Nanobody mutations at a strand of a penicillin-binding C-terminal domain-containing protein

An isoleucine in a strand marks the centre of this site, offering a binder both a greasy side chain and backbone groups for hydrogen bonding. A glutamate and two arginines lie nearby. The target is a penicillin-binding C-terminal domain-containing protein from Betaproteobacteria, possibly just one domain of it, and the binder is a 124-residue nanobody. All structures here are computed, and every verdict on binding is a prediction rather than a measurement.

Target sequence: MKLITEEEAKAPNLQVPTTRAITRGPGISLQTPLEVSAKSFAFKLAFEPRGGAKIDASSIKFEYLKQPIVDLTARFKPGLNGNTLELAQASVPVGTHPIRVWVRDSEGREAQTTIQLTAK

Starting nanobody: QVQLVESGGGLVQAGDSLTLSCAASGRTYNTRFMGWFRQHPGKEREFVASISLGGGIIYYADSVKGRFTISRDDVKNMVYLQMNSLKPEDTAVYYCAATTLINYPTHPEDYKYWGQGTQVTVSS

Folding the sequences together gives this model.
């Protein structure tokens, strides 16, 4: 599954300031190795709900932080199963790719973070 | 399963320096932050410092900024805490910890793997 095209990767990065959440939403666990092979790698990410809350699967979004922003949600969503997102054979261009992930739980708590996906 | 082992604690005098080391083993490729926490007698664990895999993102508690430096060697799976200008209030058991979470690097409840702790005692 090609997650990012060569043409998309050429665009300039969008710089987004980090902000602190007032309430602590779901945890985001990235279970992908430190470096991945650009041609083919396994992508694995898990959402960790807090307390008795549940992950709102429809809230999950992935954005490639380029100018303009590219919505990657449809490219990632096939890997979603419960709270775990896994793509067995993903590909991206060589380089480091800023991907923002959003998630909300059943109590309305939101989390977002930017993944710096590095591929060689 | 990640195992963490601290070393380097001891008794020092106020103003001294000390380096703590943390050796990680097991499935370390999934640890996205490693950090140091400390526990004063009768108190809950408090955040000291954390560092991301690759070393690009670092956090410090306000009480240690400018005095403590966290670093890591990802090849050796080591994390270090250089503690300078130590004060009696730095006396605590220091714990190395690791988390797979990428979005909450300063809260002890979000760290899943913990070392046994190493005592640091700073005398006046």
């Amino acid at each position: 599954m090609k997650l990012i095209t060569e043409e998309e990767a050429k665009a300039p990065n969008l710089q987004v300031p980090t902000t602190r959440a007032i309430t602590r939403g779901p945890g985001i666990s990235l279970q992908t190795p430190l470096e991945v092979s650009a041609k083919s790698f396994a992508f694995k990410l898990a959402f960790e709900p807090r307390g008795g809350a549940k992950i709102d699967a429809s809230s999950i979004k992935f954005e490639y932080l380029k100018q303009p922003i590219v919505d990657l949600t449809a490219r990632f969503k096939p890997g979603l199963n419960g709270n775990t997102l896994e793509l067995a054979q993903a590909s991206v261009p060589v380089g480091t790719h800023p991907i923002r992930v959003w998630v909300r739980d059943s109590e309305g708590r939101e989390a977002q973070t930017t993944i710096q996906l590095t591929a060689k | 399963q990640v195992q963490l082992v601290e070393s380097g604690g001891g008794l020092v005098q106020a103003g001294d320096s000390l380096t703590l080391s943390c050796a990680a083993s097991g499935r370390t490729y999934n640890t996205r932050f490693m950090g140091w926490f400390r526990q004063h007698p009768g108190k809950e664990r408090e955040f000291v410092a954390s560092i991301s895999l690759g070393g690009g993102i670092i956090y410090y508690a306000d009480s240690v900024k400018g005095r403590f430096t966290i670093s890591r060697d990802d090849v050796k799976n080591m994390v270090y805490l250089q503690m300078n200008s130590l004060k009696p209030e730095d006396t605590a058991v220091y714990y190395c910890a690791a988390t797979t979470l990428i979005n909450y690097p300063t809260h002890p409840e979000d760290y899943k793997y913990w070392g046994q702790g190493t005592q640091v005692t700073v005398s006046s």

Numbering is sequential along each chain, with no antibody scheme, and all mutations are in the binder. At the start, CDR3 follows the target strand from G27 to L30, with binder I102 pairing backbone to backbone with that central isoleucine, I28. Later CDR3 residues form salt bridges with target R24, E48 and R50, while CDR1 meets the target around L30 to T32. Each candidate is compared with the baseline, the best design so far.

The first candidate carries R32K, L53I and H107E, and predicted affinity is higher. In CDR1, lysine keeps the arginine's hydrogen bonds to the backbone of target L30 and T32 and adds contact with L34, while binder Y29 settles against target P33. I53 and E107 only graze target L34 and R24, respectively. The slimmer lysine may fit better, though its share is not isolated. All three mutations enter the baseline.

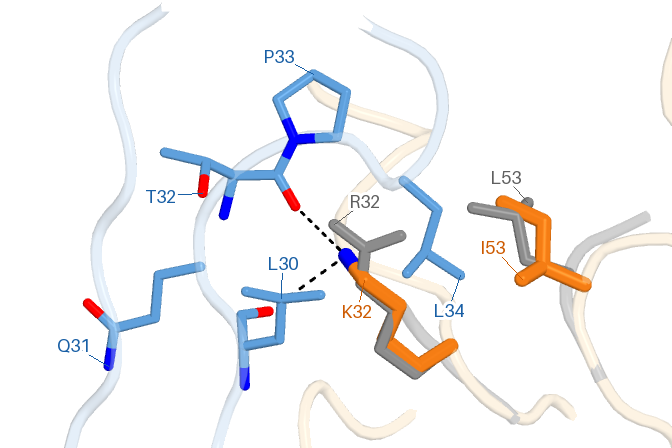
R32K and L53I beside target L30 to L34, with old side chains gray, new ones orange and target residues blue. The close-ups each come from a single predicted structure, whose polar contacts are dashed; some don't hold up in repeat predictions, and the text doesn't count them.

With Y59M and D110V, the modelled interface deteriorates. Binder 59, in CDR2, loses its contact with target R20. In CDR3, valine cannot make the aspartate's salt bridge to target R50 and merely brushes R24. Removing an acid from between arginines is a plausible cost, and the baseline stays.

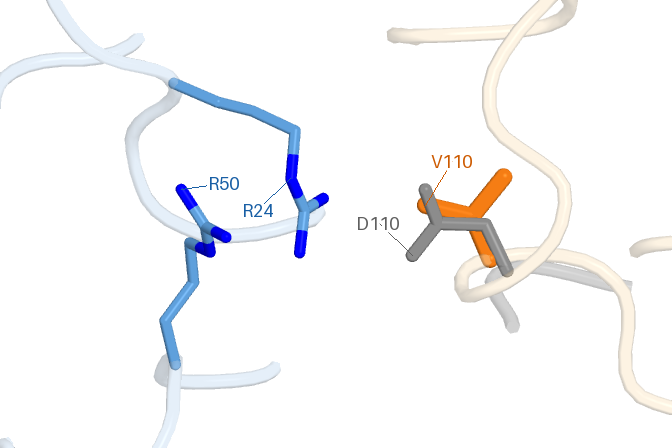
D110V with target R24 and R50.

T31I, K32R and L101W together make predicted affinity much lower. Binder 31 has no stable contact either way. Arginine keeps the backbone hydrogen bonds but loses lysine's packing against target L30 and L34, and binder T100 loses its backbone bond to L30. Tryptophan trades target I28 and S29 for R50 and a hydrogen bond to E48. The blame cannot be divided from this candidate, which is dropped.

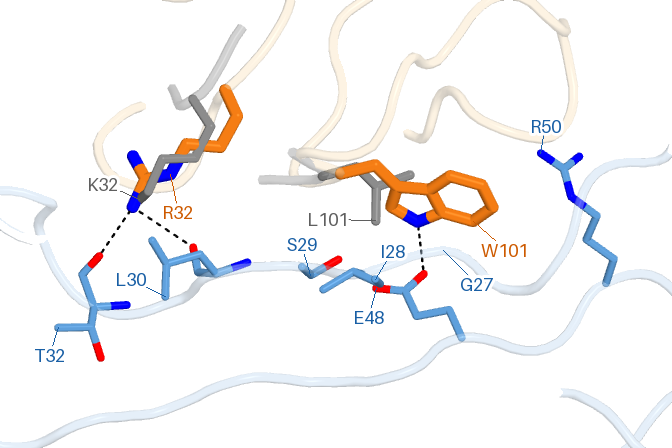
L101W and K32R with target G27 to L30, T32, E48 and R50.

The predicted effect of Y59D, T100Q and N103V is roughly neutral. D59 forms a salt bridge with target R20, and Q100 exchanges a hydrogen bond to target S29 for contact with Q31. V103 still touches target I28 and T113 but lacks asparagine's hydrogen bonds to the backbone of P26 and I28. Gains and losses may cancel, and nothing is carried forward.

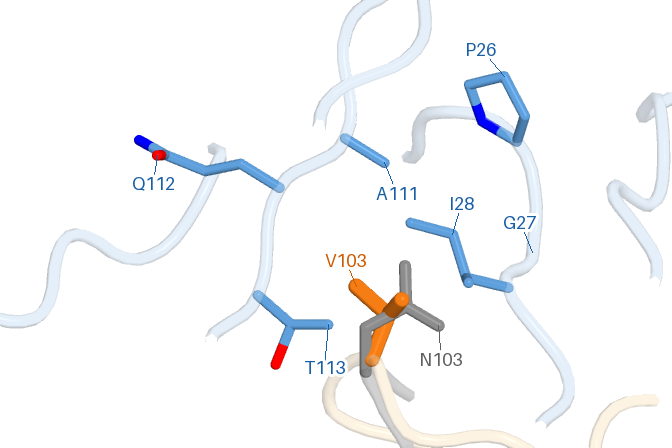
N103V with target P26 to I28 and A111 to T113.

For T100L, L101M and D110E, the predicted effect is strongly negative. L100 gives up the hydrogen bond to target S29 and leans on Q31, much as glutamine did. M101 keeps leucine's partners, E110 bridges both target R24 and R50, and binder N103 slips off target T113. These modest changes do not explain so large a drop. The baseline holds.

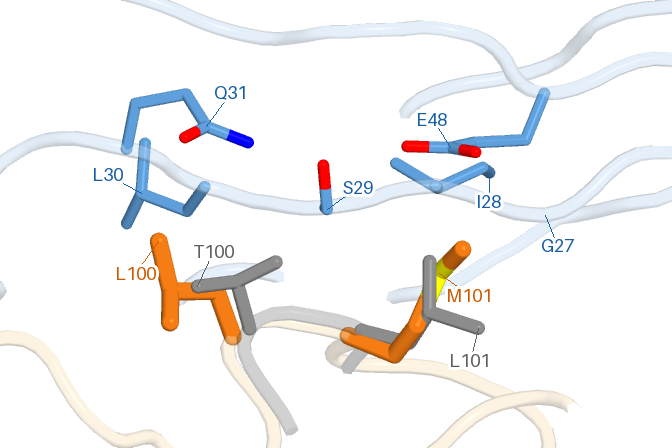
L101M and T100L with target G27 to Q31 and E48.

Y59Q with I102N gives far lower predicted affinity, and the complex can no longer be modelled reliably. In the baseline, binder Y59 touches target R20, and I102 nestles among target I28, T113 and I115. A polar amide probably suits that largely greasy patch poorly, although Y59Q may contribute. Both are discarded.

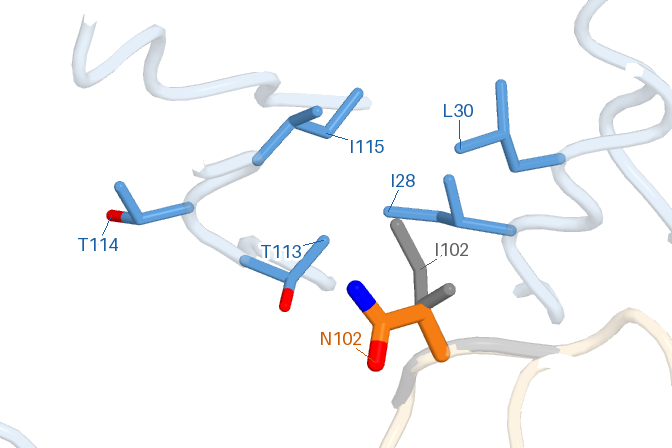
I102N laid onto the earlier design's pose, with target I28, L30 and T113 to I115.

With I102V and P108A, the modelled interface improves. Valine keeps the backbone pairing and packing with target I28. It gives up side-chain contact with T113 and I115, but its backbone now hydrogen bonds to T113. Binder 108 stays clear of the target, while binder E109 gains a salt bridge to target R50. The smaller hydrophobe may seat the loop better, or losing proline may relax it. Both mutations join the baseline.

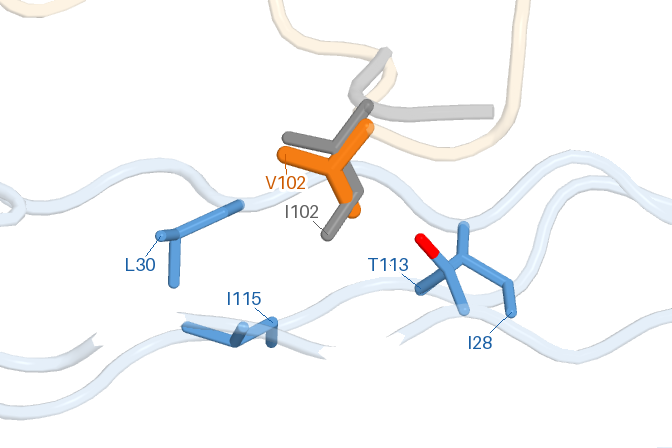
I102V with target I28, L30, T113 and I115.

Predicted affinity is lower for Y29M and Y59E. Binder Y29 rests against target T32 and P33, whereas methionine only skims P33. E59 hardly reaches target R20, despite the complementary charge. Aromatic rings often stack well on proline, so losing the tyrosine may matter. The baseline is retained.

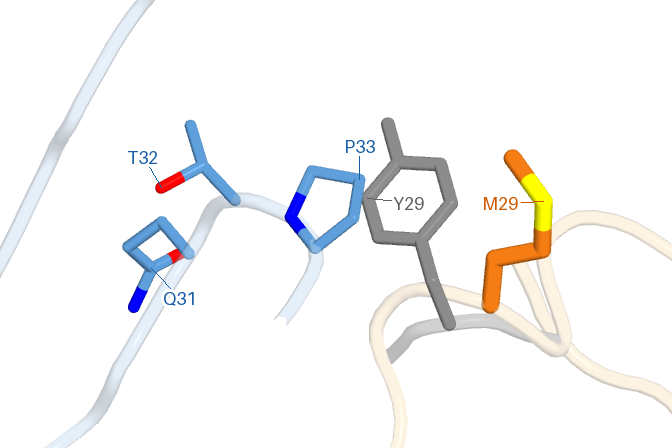
Y29M with target Q31, T32 and P33.

Under Y29F and K32R, the modelled interface deteriorates sharply. F29 has no lasting contact, so a ring alone does not secure target P33 here. R32 keeps its hydrogen bonds but misses target L34, and the backbone bonds from binder T100 to target L30 and binder V102 to target T113 disappear. Both returns to arginine accompany the loss of that L30 bond, suggesting that its bulkier tip disturbs the strand pairing. Neither mutation is kept.

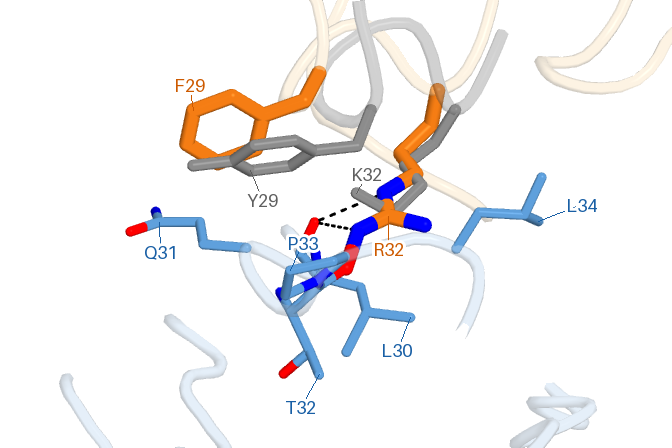
K32R and Y29F with target L30 to L34.

I58T, T99S and L101W have a positive predicted effect. Binder 58 and 99 make no stable contact before or after. Tryptophan leaves target I28 but spans G27, S29, E48 and R50, its ring NH well suited to the hydrogen bond with E48. Binder V102 gains target L30 and I115, and binder T106 bonds to target R50, although salt bridges from binder D110 to target R24 and binder K112 to target E48 lapse. Tryptophan's earlier poor showing thus probably reflects its context, perhaps K32R. This candidate becomes the baseline.

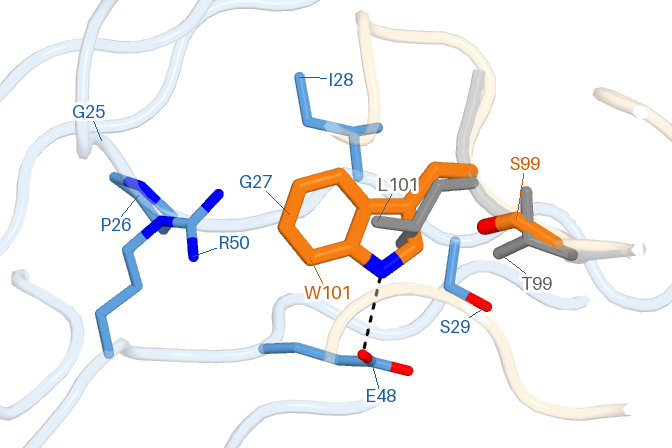
L101W and T99S with target G25 to S29, E48 and R50.

I57E, Y59R and T100S leave predicted affinity essentially unchanged. Binder 57 and 59 have no stable contacts in the baseline; now E57 makes a salt bridge and a hydrogen bond with target R20, and R59 grazes target I22. Serine preserves threonine's bonds to target S29 and L30. The added R20 contacts bring no net gain, so the baseline stands.

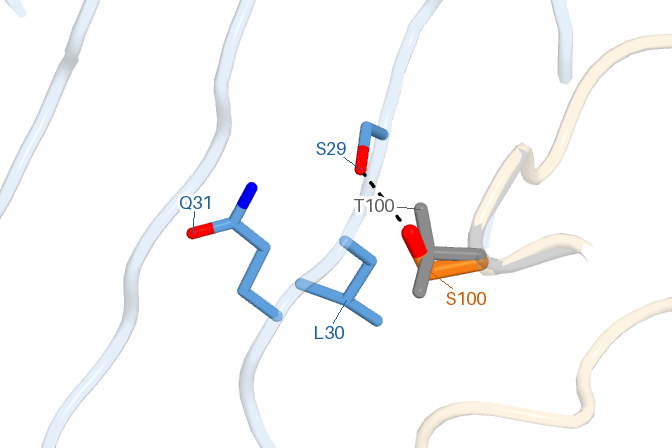
T100S with target S29, L30 and Q31.

The combination of I53L, W101I and V102I has a negative predicted effect. Binder 53 remains marginal at target L34. I101 loses tryptophan's contact with target R50 and its hydrogen bond to E48, and binder T106 and E109 also let go of R50. I102 packs as valine does but lacks the backbone bond to target T113. This fits a preference for tryptophan and valine without separating them, and both stay.

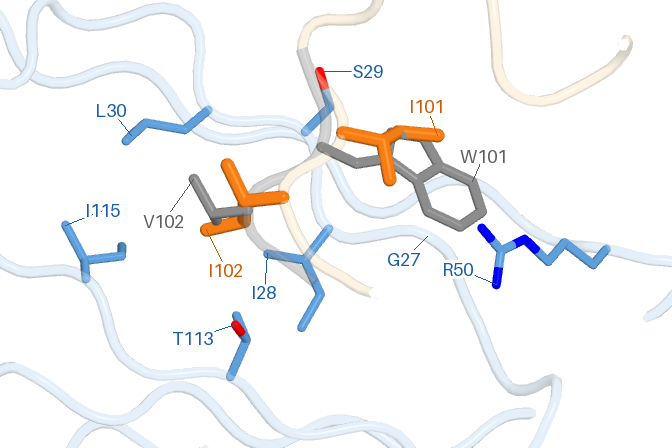
W101I and V102I with target G27 to L30, R50, T113 and I115.

I53Y and Y104N send predicted affinity much lower, leaving no trustworthy model of the complex. In the baseline, binder I53 just reaches target L34 and binder Y104 lies against target I22. A bulky ring at 53 could crowd the interface, or asparagine at 104 could remove useful nonpolar surface. The pair is rejected.

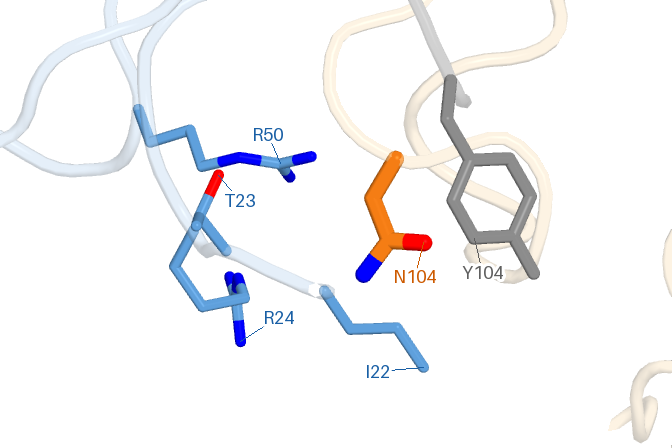
Y104N laid onto the earlier design's pose, with target I22 to R24 and R50.

With N30Y, K32S and T106N, the predicted effect is heavily negative. Y30 covers target Q31 to P33, far more than asparagine did. Serine, however, loses all of lysine's contacts, including the hydrogen bonds to the backbone of target L30 and T32, presumably because it is too short. N106 loses threonine's hydrogen bond to target R50. The new packing seemingly cannot replace these anchors, and the baseline remains.

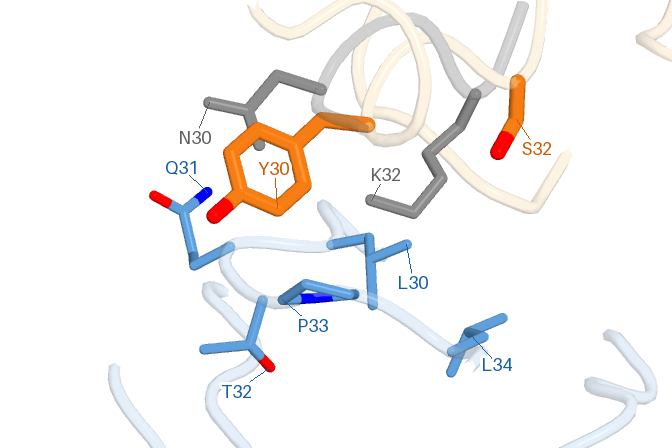
N30Y and K32S with target L30 to L34.

After Y29N, T100W and N103F, the modelled interface deteriorates severely, and the binder's placement is uncertain. The mutations remove the ring beside target P33, the hydroxyl that bonds to target S29 and the amide that bonds to the backbone of target P26 and I28. Two large aromatics may also crowd the paired strand. None is adopted.

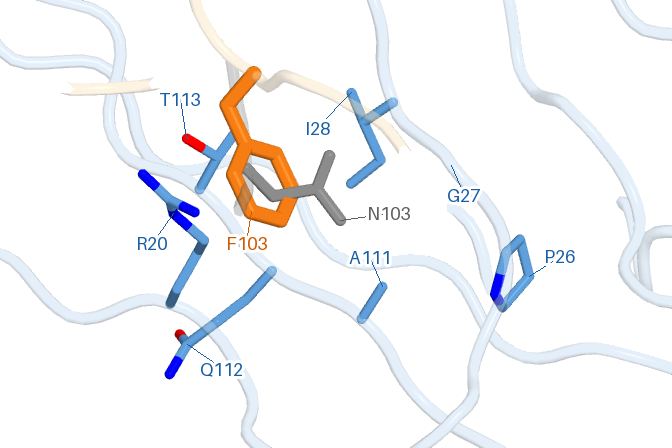
N103F with target R20, P26 to I28 and A111 to T113.

The best design overall carries R32K, L53I, I58T, T99S, L101W, I102V, H107E and P108A. Its predicted affinity is much higher than the start's, and its interface is modelled with confidence.

Final nanobody: QVQLVESGGGLVQAGDSLTLSCAASGRTYNTKFMGWFRQHPGKEREFVASISIGGGITYYADSVKGRFTISRDDVKNMVYLQMNSLKPEDTAVYYCAASTWVNYPTEAEDYKYWGQGTQVTVSS

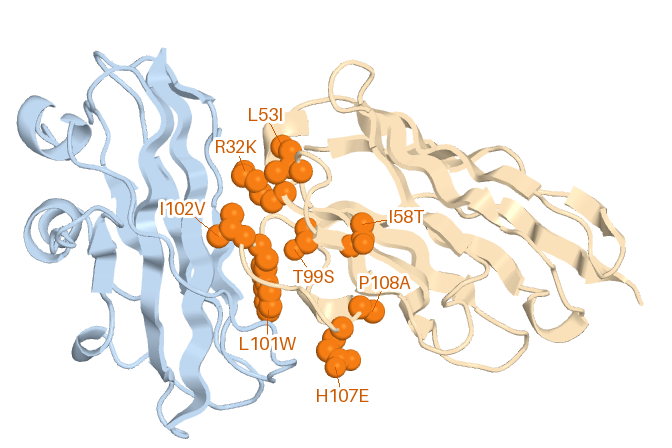
The whole final complex, with the target pale blue, the binder pale orange and side chains that differ from the start as orange spheres.

The predictions favor a binder whose CDR3 pairs with the backbone of target I28 and L30, with the caveat that no mutation is tested alone. Along that strand they favor a small hydroxyl at binder 100 for target S29, tryptophan at 101 for E48 and R50, and a compact hydrophobe, preferably valine, at 102 among I28, L30, T113 and I115. Asparagine at binder 103 bonds to the target backbone, though valine is tolerated in one combination.

Around this core, they favor binder K32 reaching the backbone of target L30 and T32, Y29 against target P33 and Y104 against target I22. Acids at binder 107, 109 and 110, helped by T106, answer target R24 and R50. Extra contacts with target R20 show no predicted benefit. The changes to avoid, each seen only alongside others, are arginine or serine at binder 32, replacing either tyrosine, a polar residue at 102, large hydrophobes at 100 or 103, and losing the acid at 110.